# Fitting a helical minibinder to a DUF2695 protein

This site on a DUF2695 domain-containing protein from Gammaproteobacteria poses a mixed chemical problem. Its helices display nonpolar side chains, which favor burial, close to carboxylates, which are costly to remove from water. A binder has to accommodate both.

Target sequence: MASKEEKRRRAALVQAIVAEDTKKAIEEMPISLVHLGQLFDHLDEQVENGCDHTPRITTAFLTSNNLSHDSILPWLQEQGGFCDCEILANVEEIWESEISKNT

Starting minibinder, 71 residues: QNELEILIFIYEAIRRAYRRRLRALRRARGGSVSDHEAEEVLEIVLEEHGARLSPEMREIMRRFILEEFRQ

In silico complex, binder last:
Amino acid sequence: MASKEEKRRRAALVQAIVAEDTKKAIEEMPISLVHLGQLFDHLDEQVENGCDHTPRITTAFLTSNNLSHDSILPWLQEQGGFCDCEILANVEEIWESEISKNT
Amino acid sequence: QNELEILIFIYEAIRRAYRRRLRALRRARGGSVSDHEAEEVLEIVLEEHGARLSPEMREIMRRFILEEFRQ
């Protein structure tokens, strides 16, 4: 049977590995965490008025912030974000869950 | 990644989740939500998104969010 201290050490090790995986994932994003959060805020406000099933609002956000459409839009699509409402429904949840687990 | 940027991202996530739940509750109640109900909603959101935050950080975020949406 593992001791209480050994179980604590194993939990800490697992947490450190998970935190490192999250750090790598953030580093590989074609958009900063700050801009991603701002995008979600913008979508949360704007999608209330309806989604035309395109990434129109997202695309305007990228333009306004001088962010790459060619790298960011495919990255969002890979995570189920093909339109503004899907980005808010799918991509937000993925990253909020990923970040929250490691903080 | 900067710890501050992560905290801001989490704060924004909590704020969005709270706004959505509060709006849904207002629709269900036909307009107004008591301060007590609003505080209960925020506690649910903090447990969902902020379980790993220190009690001090949760209190700071709670105060900022409640103040923002009181107006």

All structures and outcomes here come from computation, not from experiment.

The binder's first helix initially lies along the site, presenting Phe9 to nonpolar target residues and Arg16, Arg19, Arg20 and Arg23 to acidic ones. Each variant is made from, and compared with, the best design so far, called the template. Residues belong to the binder unless assigned to the target.

## 1. Positions 6 and 13

If phenylalanine in place of Ile6 and tyrosine in place of Ala13 are introduced, binding is predicted to weaken greatly. In the template's first helix, Ile6 grazes the target's Leu33, Ile99 and Thr103, and Ala13 rests on target Glu96. The variant cannot be placed reliably. Crowding by the new rings is plausible, though neither can be singled out.

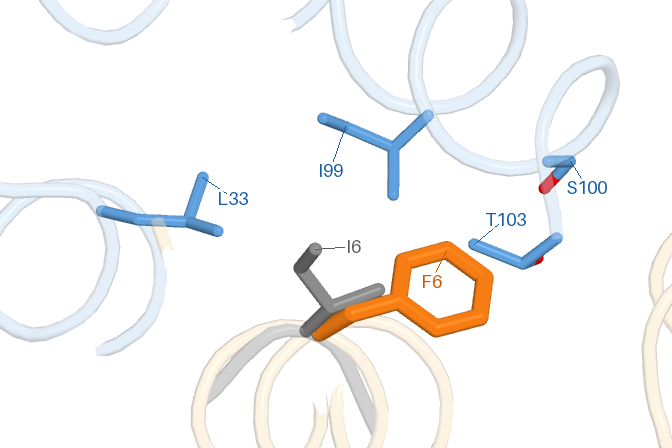
Phenylalanine (orange) in place of Ile6 (gray), overlaid on the template's pose, with target Leu33, Ile99, Ser100 and Thr103 in blue. These views use one predicted model apiece and draw its polar contacts as dashes; the text counts only contacts that most of the models share.

## 2. Position 16

With tyrosine in place of Arg16, predicted engagement of the target wanes sharply. This first-helix arginine lies against the target's Phe40 and Asp44 and forms salt bridges with its Asp41, Glu92 and Glu96. No dependable binding mode emerges with tyrosine, probably because a neutral ring cannot compensate the clustered carboxylates.

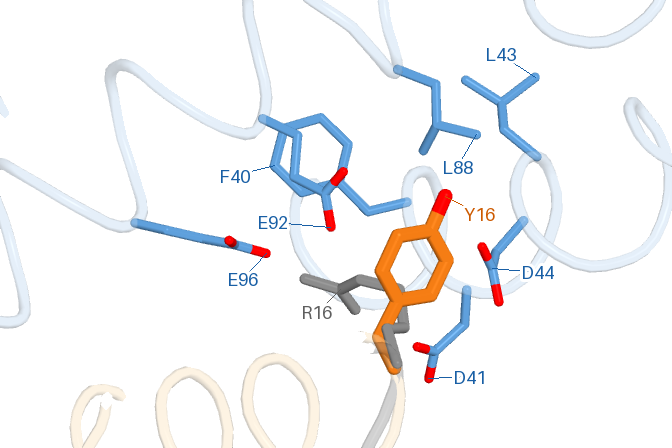
Tyrosine in place of Arg16, overlaid on the template's pose, with target residues including Phe40, Asp41, Glu92 and Glu96.

## 3. Positions 1 and 20

The form with aspartate in place of Gln1 and asparagine in place of Arg20 is expected to grip the target less tightly. The terminal position has no stable contact before or after. Asn20 gives up the first helix's Arg20 bridges to target Asp44 and Glu92, and the binder sits differently. Those lost bridges are the likelier cause.

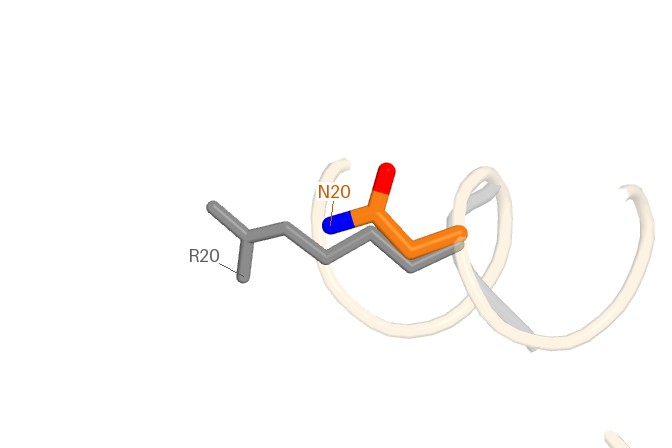
Asparagine in place of Arg20, with the old binder overlaid on the new pose and no target residue near enough to draw.

## 4. Position 49

In silico, lysine in place of His49 should raise affinity substantially. This second-helix position keeps its backbone hydrogen bond to target Ser100 and gains a salt bridge with target Glu96. Lysine is longer and more reliably charged than histidine, which likely suits it to this acidic edge. The variant becomes the template.

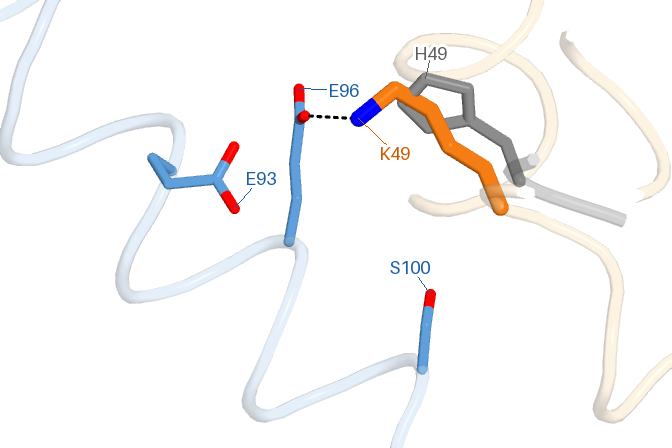
Lysine in place of His49, with target Glu93, Glu96 and Ser100.

## 5. Positions 9 and 23

If the binder receives methionine in place of Phe9 and leucine in place of Arg23, modelled binding weakens severely. Phe9 nestles among the target's Leu33, Leu36, Gly37, Phe40, Trp95, Glu96 and Ile99, while Arg23, farther along the same helix, pairs with target Glu48. The variant has no trustworthy placement. Flexible methionine may fill the pocket less well than a ring, but a charge is removed at the same time.

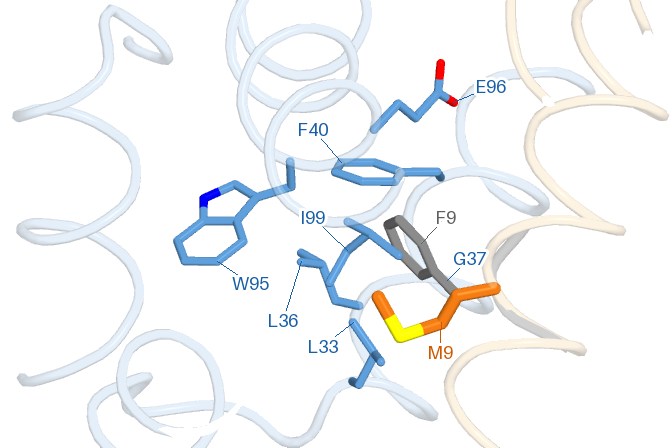
Methionine in place of Phe9, overlaid on the template's pose, with target residues including Leu36, Phe40 and Trp95.

## 6. Positions 43 and 45

With aspartate in place of Glu43 and alanine in place of Val45, computed engagement persists nearly unchanged. Neither second-helix position holds a target contact before or after shortening. Lys49 gains a salt bridge with target Glu93, without evident benefit, and the template stands.

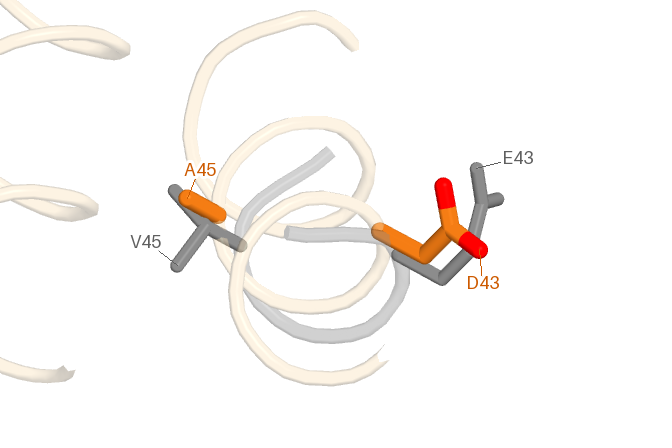
Aspartate in place of Glu43 and alanine in place of Val45, with no target residue near enough to draw.

## 7. Position 20

The form with glutamine in place of Arg20 is predicted to grip far less tightly. Salt bridges to the target's Asp44 and Glu92 give way to a hydrogen bond with that aspartate, and new packing of Lys49 against target Glu96 does not compensate. This isolated change suggests that polarity alone cannot replace arginine's charge and reach.

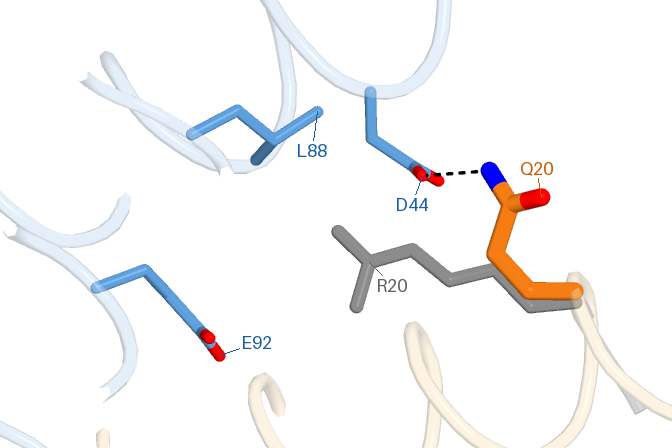
Glutamine in place of Arg20, with target Asp44, Leu88 and Glu92.

## 8. Positions 20 and 52

In silico, valine in place of Arg20 with tryptophan in place of Arg52 should lower affinity greatly. Arg20 bridges target Asp44 and Glu92, whereas the loop residue Arg52 only brushes target Ser100, Lys101 and Asn102. No reliable complex results. Valine's inability to pair with acids is a likely cause, although tryptophan may contribute.

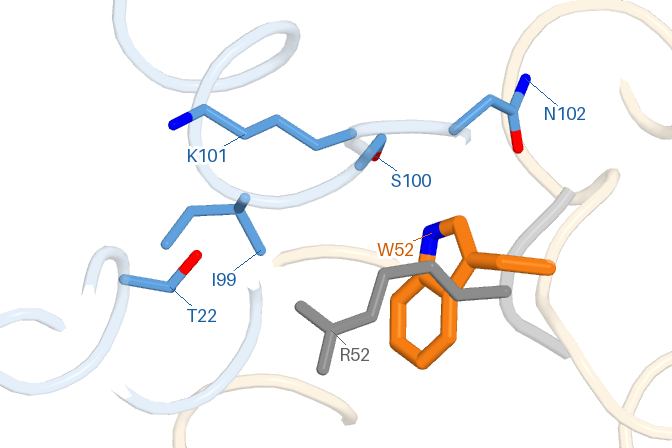
Tryptophan in place of Arg52, overlaid on the template's pose, with target residues including Ser100, Lys101 and Asn102.

## 9. Positions 9 and 16

If leucine in place of Phe9 and valine in place of Arg16 are introduced, binding is expected to weaken drastically. The first helix loses both the ring beside target Phe40 and Trp95 and the charge amid target Asp41, Glu92 and Glu96. The binder's placement becomes uncertain, and the two losses cannot be weighed separately.

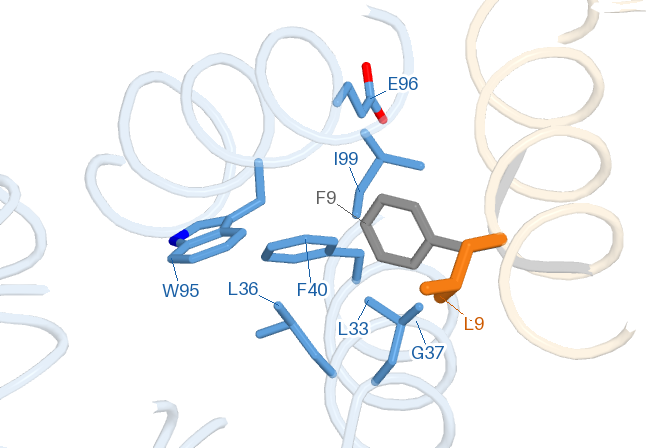
Leucine in place of Phe9, overlaid on the template's pose, with target residues including Phe40, Trp95 and Ile99.

## 10. Positions 27 and 51

With glutamate in place of Arg27 and histidine in place of Ala51, modelled engagement holds about level. Position 27 in the first helix and position 51 in a loop lack lasting target contacts in both designs, which may explain the tolerance. A new backbone hydrogen bond joins Leu53 to target Thr103, but the changes are not retained.

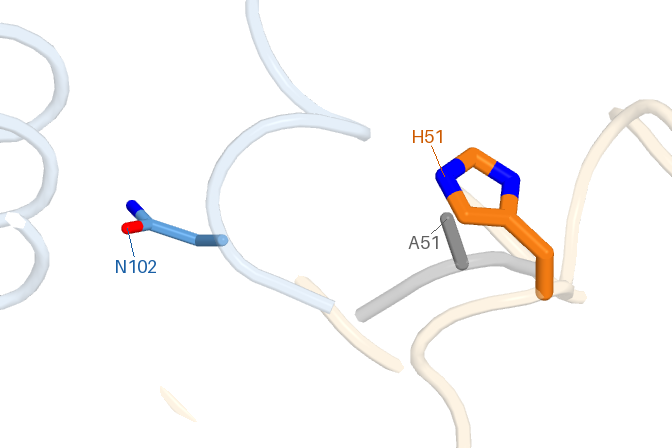
Histidine in place of Ala51, with target Asn102.

## 11. Positions 18 and 42

The form with phenylalanine in place of Tyr18 and valine in place of Leu42 is predicted to grip more tightly. These positions, in the first and second helices, make no persistent target contact before or after. Elsewhere, Arg15 gains a salt bridge to target Asp41, and Arg23 gains one to target Asp44 as Arg19 loses its own to that residue. The helices may settle differently, but direct contacts do not explain the gain. Both changes enter the template.

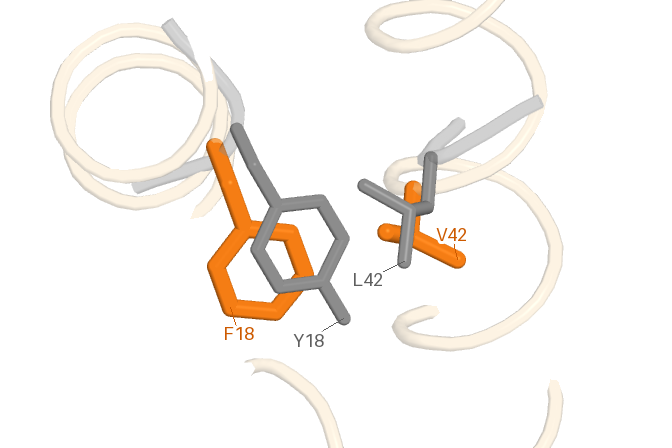
Phenylalanine in place of Tyr18 and valine in place of Leu42, with no target residue near enough to draw.

## 12. Position 15

In silico, proline in place of Arg15 should lower affinity steeply. The salt bridge to target Asp41 disappears, and, among other shifts, Arg20 loses its bridge to target Asp44 while Arg19 regains one. Proline also lacks the amide hydrogen that a helix uses, so distortion of the first helix may add to the cost of the lost charge.

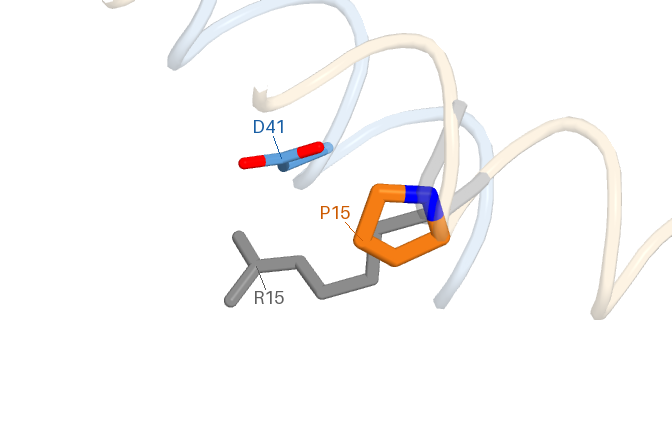
Proline in place of Arg15, with target Asp41.

## 13. Positions 11 and 12

If phenylalanine in place of Tyr11 and methionine in place of Glu12 enter the first helix, predicted binding improves. Position 11 has no stable target contact either way. Glu12 holds a negative charge near target Asp41, whereas Met12 lies against the target's Val34, Gly37 and Gln38. Trading repulsion for packing probably helps, although the changes are not tested apart. Ile6 and Ile10 lose contact with target Ile99 and Ser100, respectively. Both changes are carried forward.

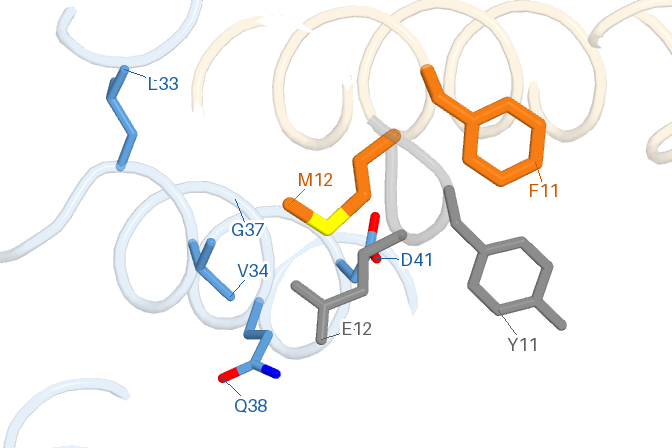
Methionine in place of Glu12 and phenylalanine in place of Tyr11, with target Leu33, Val34, Gly37, Gln38 and Asp41.

## 14. Position 13

With valine in place of Ala13, computed engagement stays much the same. Either side chain rests on target Glu96, while Phe9, a helical turn away, loses its contact with that residue. The added bulk finds no new partner, and the template keeps alanine.

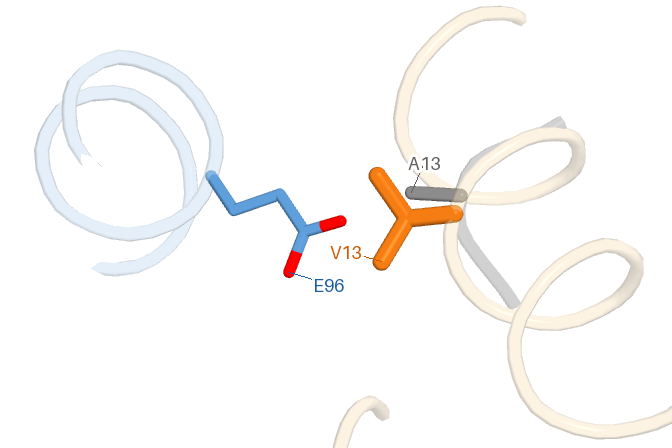
Valine in place of Ala13, with target Glu96.

## 15. Position 13 again

The form with glutamine in place of Ala13 is expected to grip about as tightly. Glutamine also leans on target Glu96, Phe9 again loses that contact, and Arg52 gains a hydrogen bond to target Asn102. The position appears to accept moderate size, polar or not, without reward. Alanine stays.

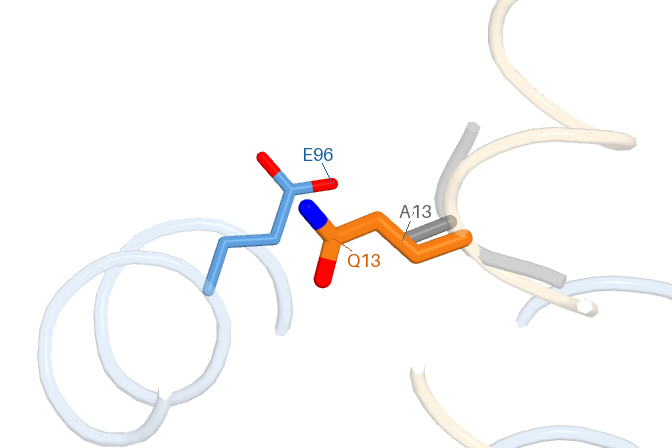
Glutamine in place of Ala13, with target Glu96.

## 16. Positions 5 and 20

In silico, methionine in place of Glu5 with leucine in place of Arg20 should lower affinity greatly. In the template's first helix, Glu5 touches target Val34 and Arg20 bridges target Asp44 and Glu92. The variant finds no convincing pose. The result fits the other replacements of Arg20, though an effect of Met5 cannot be excluded.

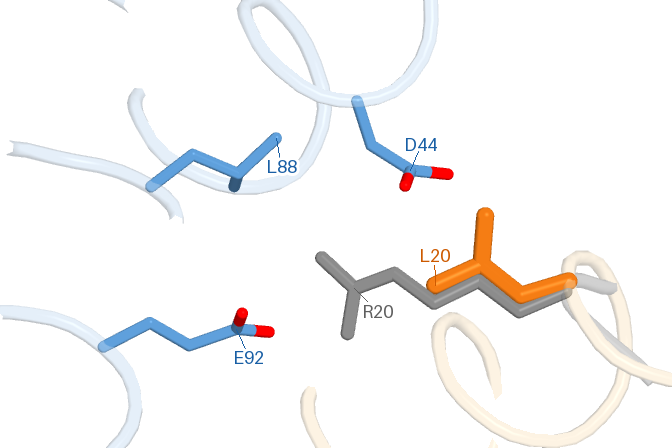
Leucine in place of Arg20, overlaid on the template's pose, with target Asp44, Leu88 and Glu92.

## 17. Positions 32 and 52

If proline in place of Ser32 and asparagine in place of Arg52 are introduced, binding is predicted to stay about the same. Position 32 forms no lasting target contact, and its loop presumably accommodates proline more easily than a helix would. Asn52, also in a loop, settles against target Thr103, which arginine only skims. Neither change is kept.

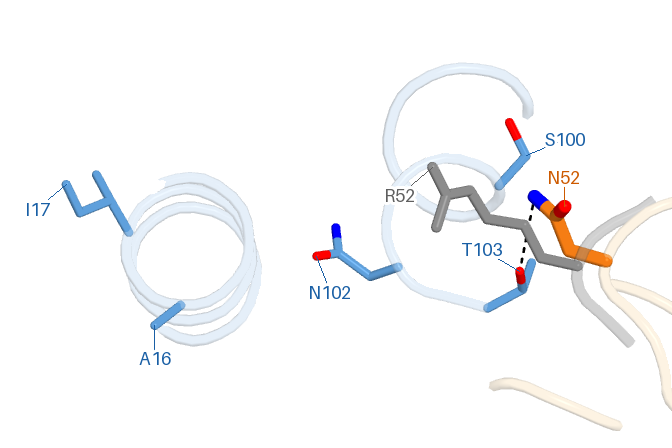
Asparagine in place of Arg52, with target residues including Ser100, Asn102 and Thr103.

## 18. Positions 3 and 23

With arginine in place of Glu3 and histidine in place of Arg23, modelled engagement persists essentially unchanged. Position 3 has no regular target partner, and His23 abandons the salt bridges to target Asp44 and Glu48. On the same helix, Glu5, Ile6 and Ile10 gain packing against target Leu33, Ile99 and Ser100, respectively. Either this offsets the loss or those bridges contribute little. The template stands.

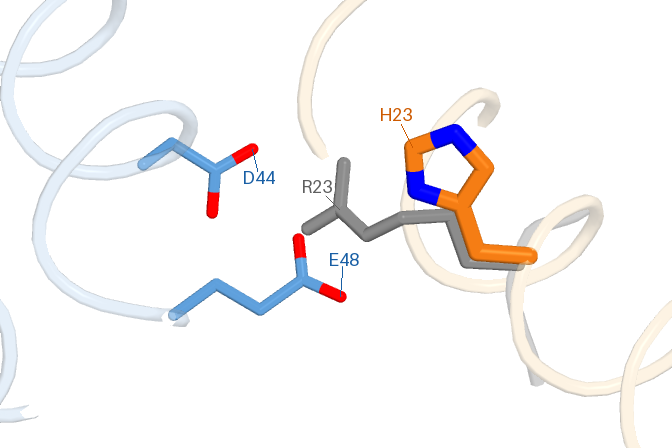
Histidine in place of Arg23, with target Asp44 and Glu48.

## 19. Position 54

The form with valine in place of Ser54 is predicted to grip about as tightly as the template. Neither side chain maintains a target contact from this loop, so the added nonpolar surface seems to go unused. The change is not kept.

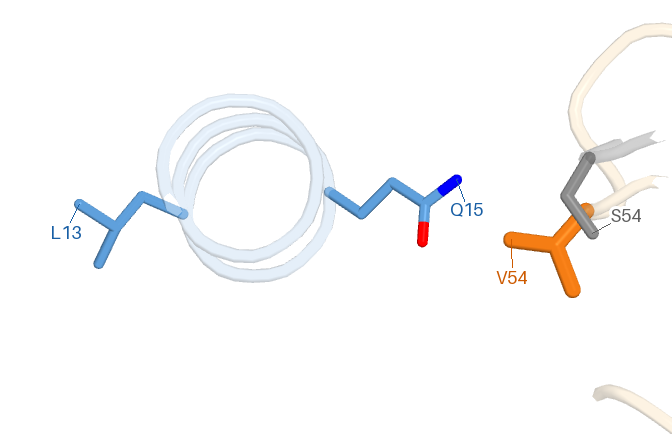
Valine in place of Ser54, with target Leu13 and Gln15.

## What the target asks of a binder

The best design is variant 13, predicted to bind far better than the start and modelled with a confident interface. It carries Phe11, Met12, Phe18, Val42 and Lys49.

Final sequence: QNELEILIFIFMAIRRAFRRRLRALRRARGGSVSDHEAEEVVEIVLEEKGARLSPEMREIMRRFILEEFRQ

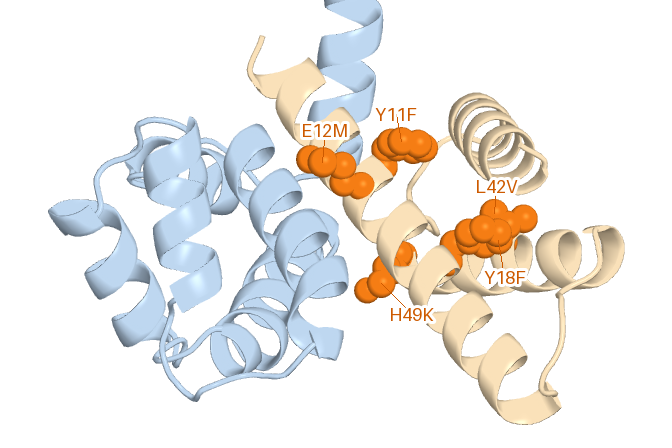
The final complex, with the target pale blue, the binder pale orange and side chains that differ from the start as orange spheres.

The predictions favor a helix whose binding face runs from nonpolar to positive. At the nonpolar end, Phe9 occupies the pocket lined by the target's Leu33, Leu36, Phe40, Trp95 and Ile99, with Ile6, Ile8 and Ile10 packing nearby. A ring appears preferable at position 9, and an uncharged side chain such as methionine at position 12, though both inferences rest on paired changes.

Farther along, they favor long, positive side chains. Arg16 and Arg20 together meet the target's Asp41, Asp44, Glu92 and Glu96, supported by Arg15, and Lys49 reaches target Glu96 from the second helix. Arg23 and Arg27 pair with target Glu48 in the final model but seem more replaceable. Phe18 and Val42 help as a pair, apparently indirectly.

The predictions argue against neutral replacements for Arg16 or Arg20 and against proline within the binding helix. More tentatively, they disfavor a carboxylate beside target Asp41 and aromatic rings at positions 6 and 13 together.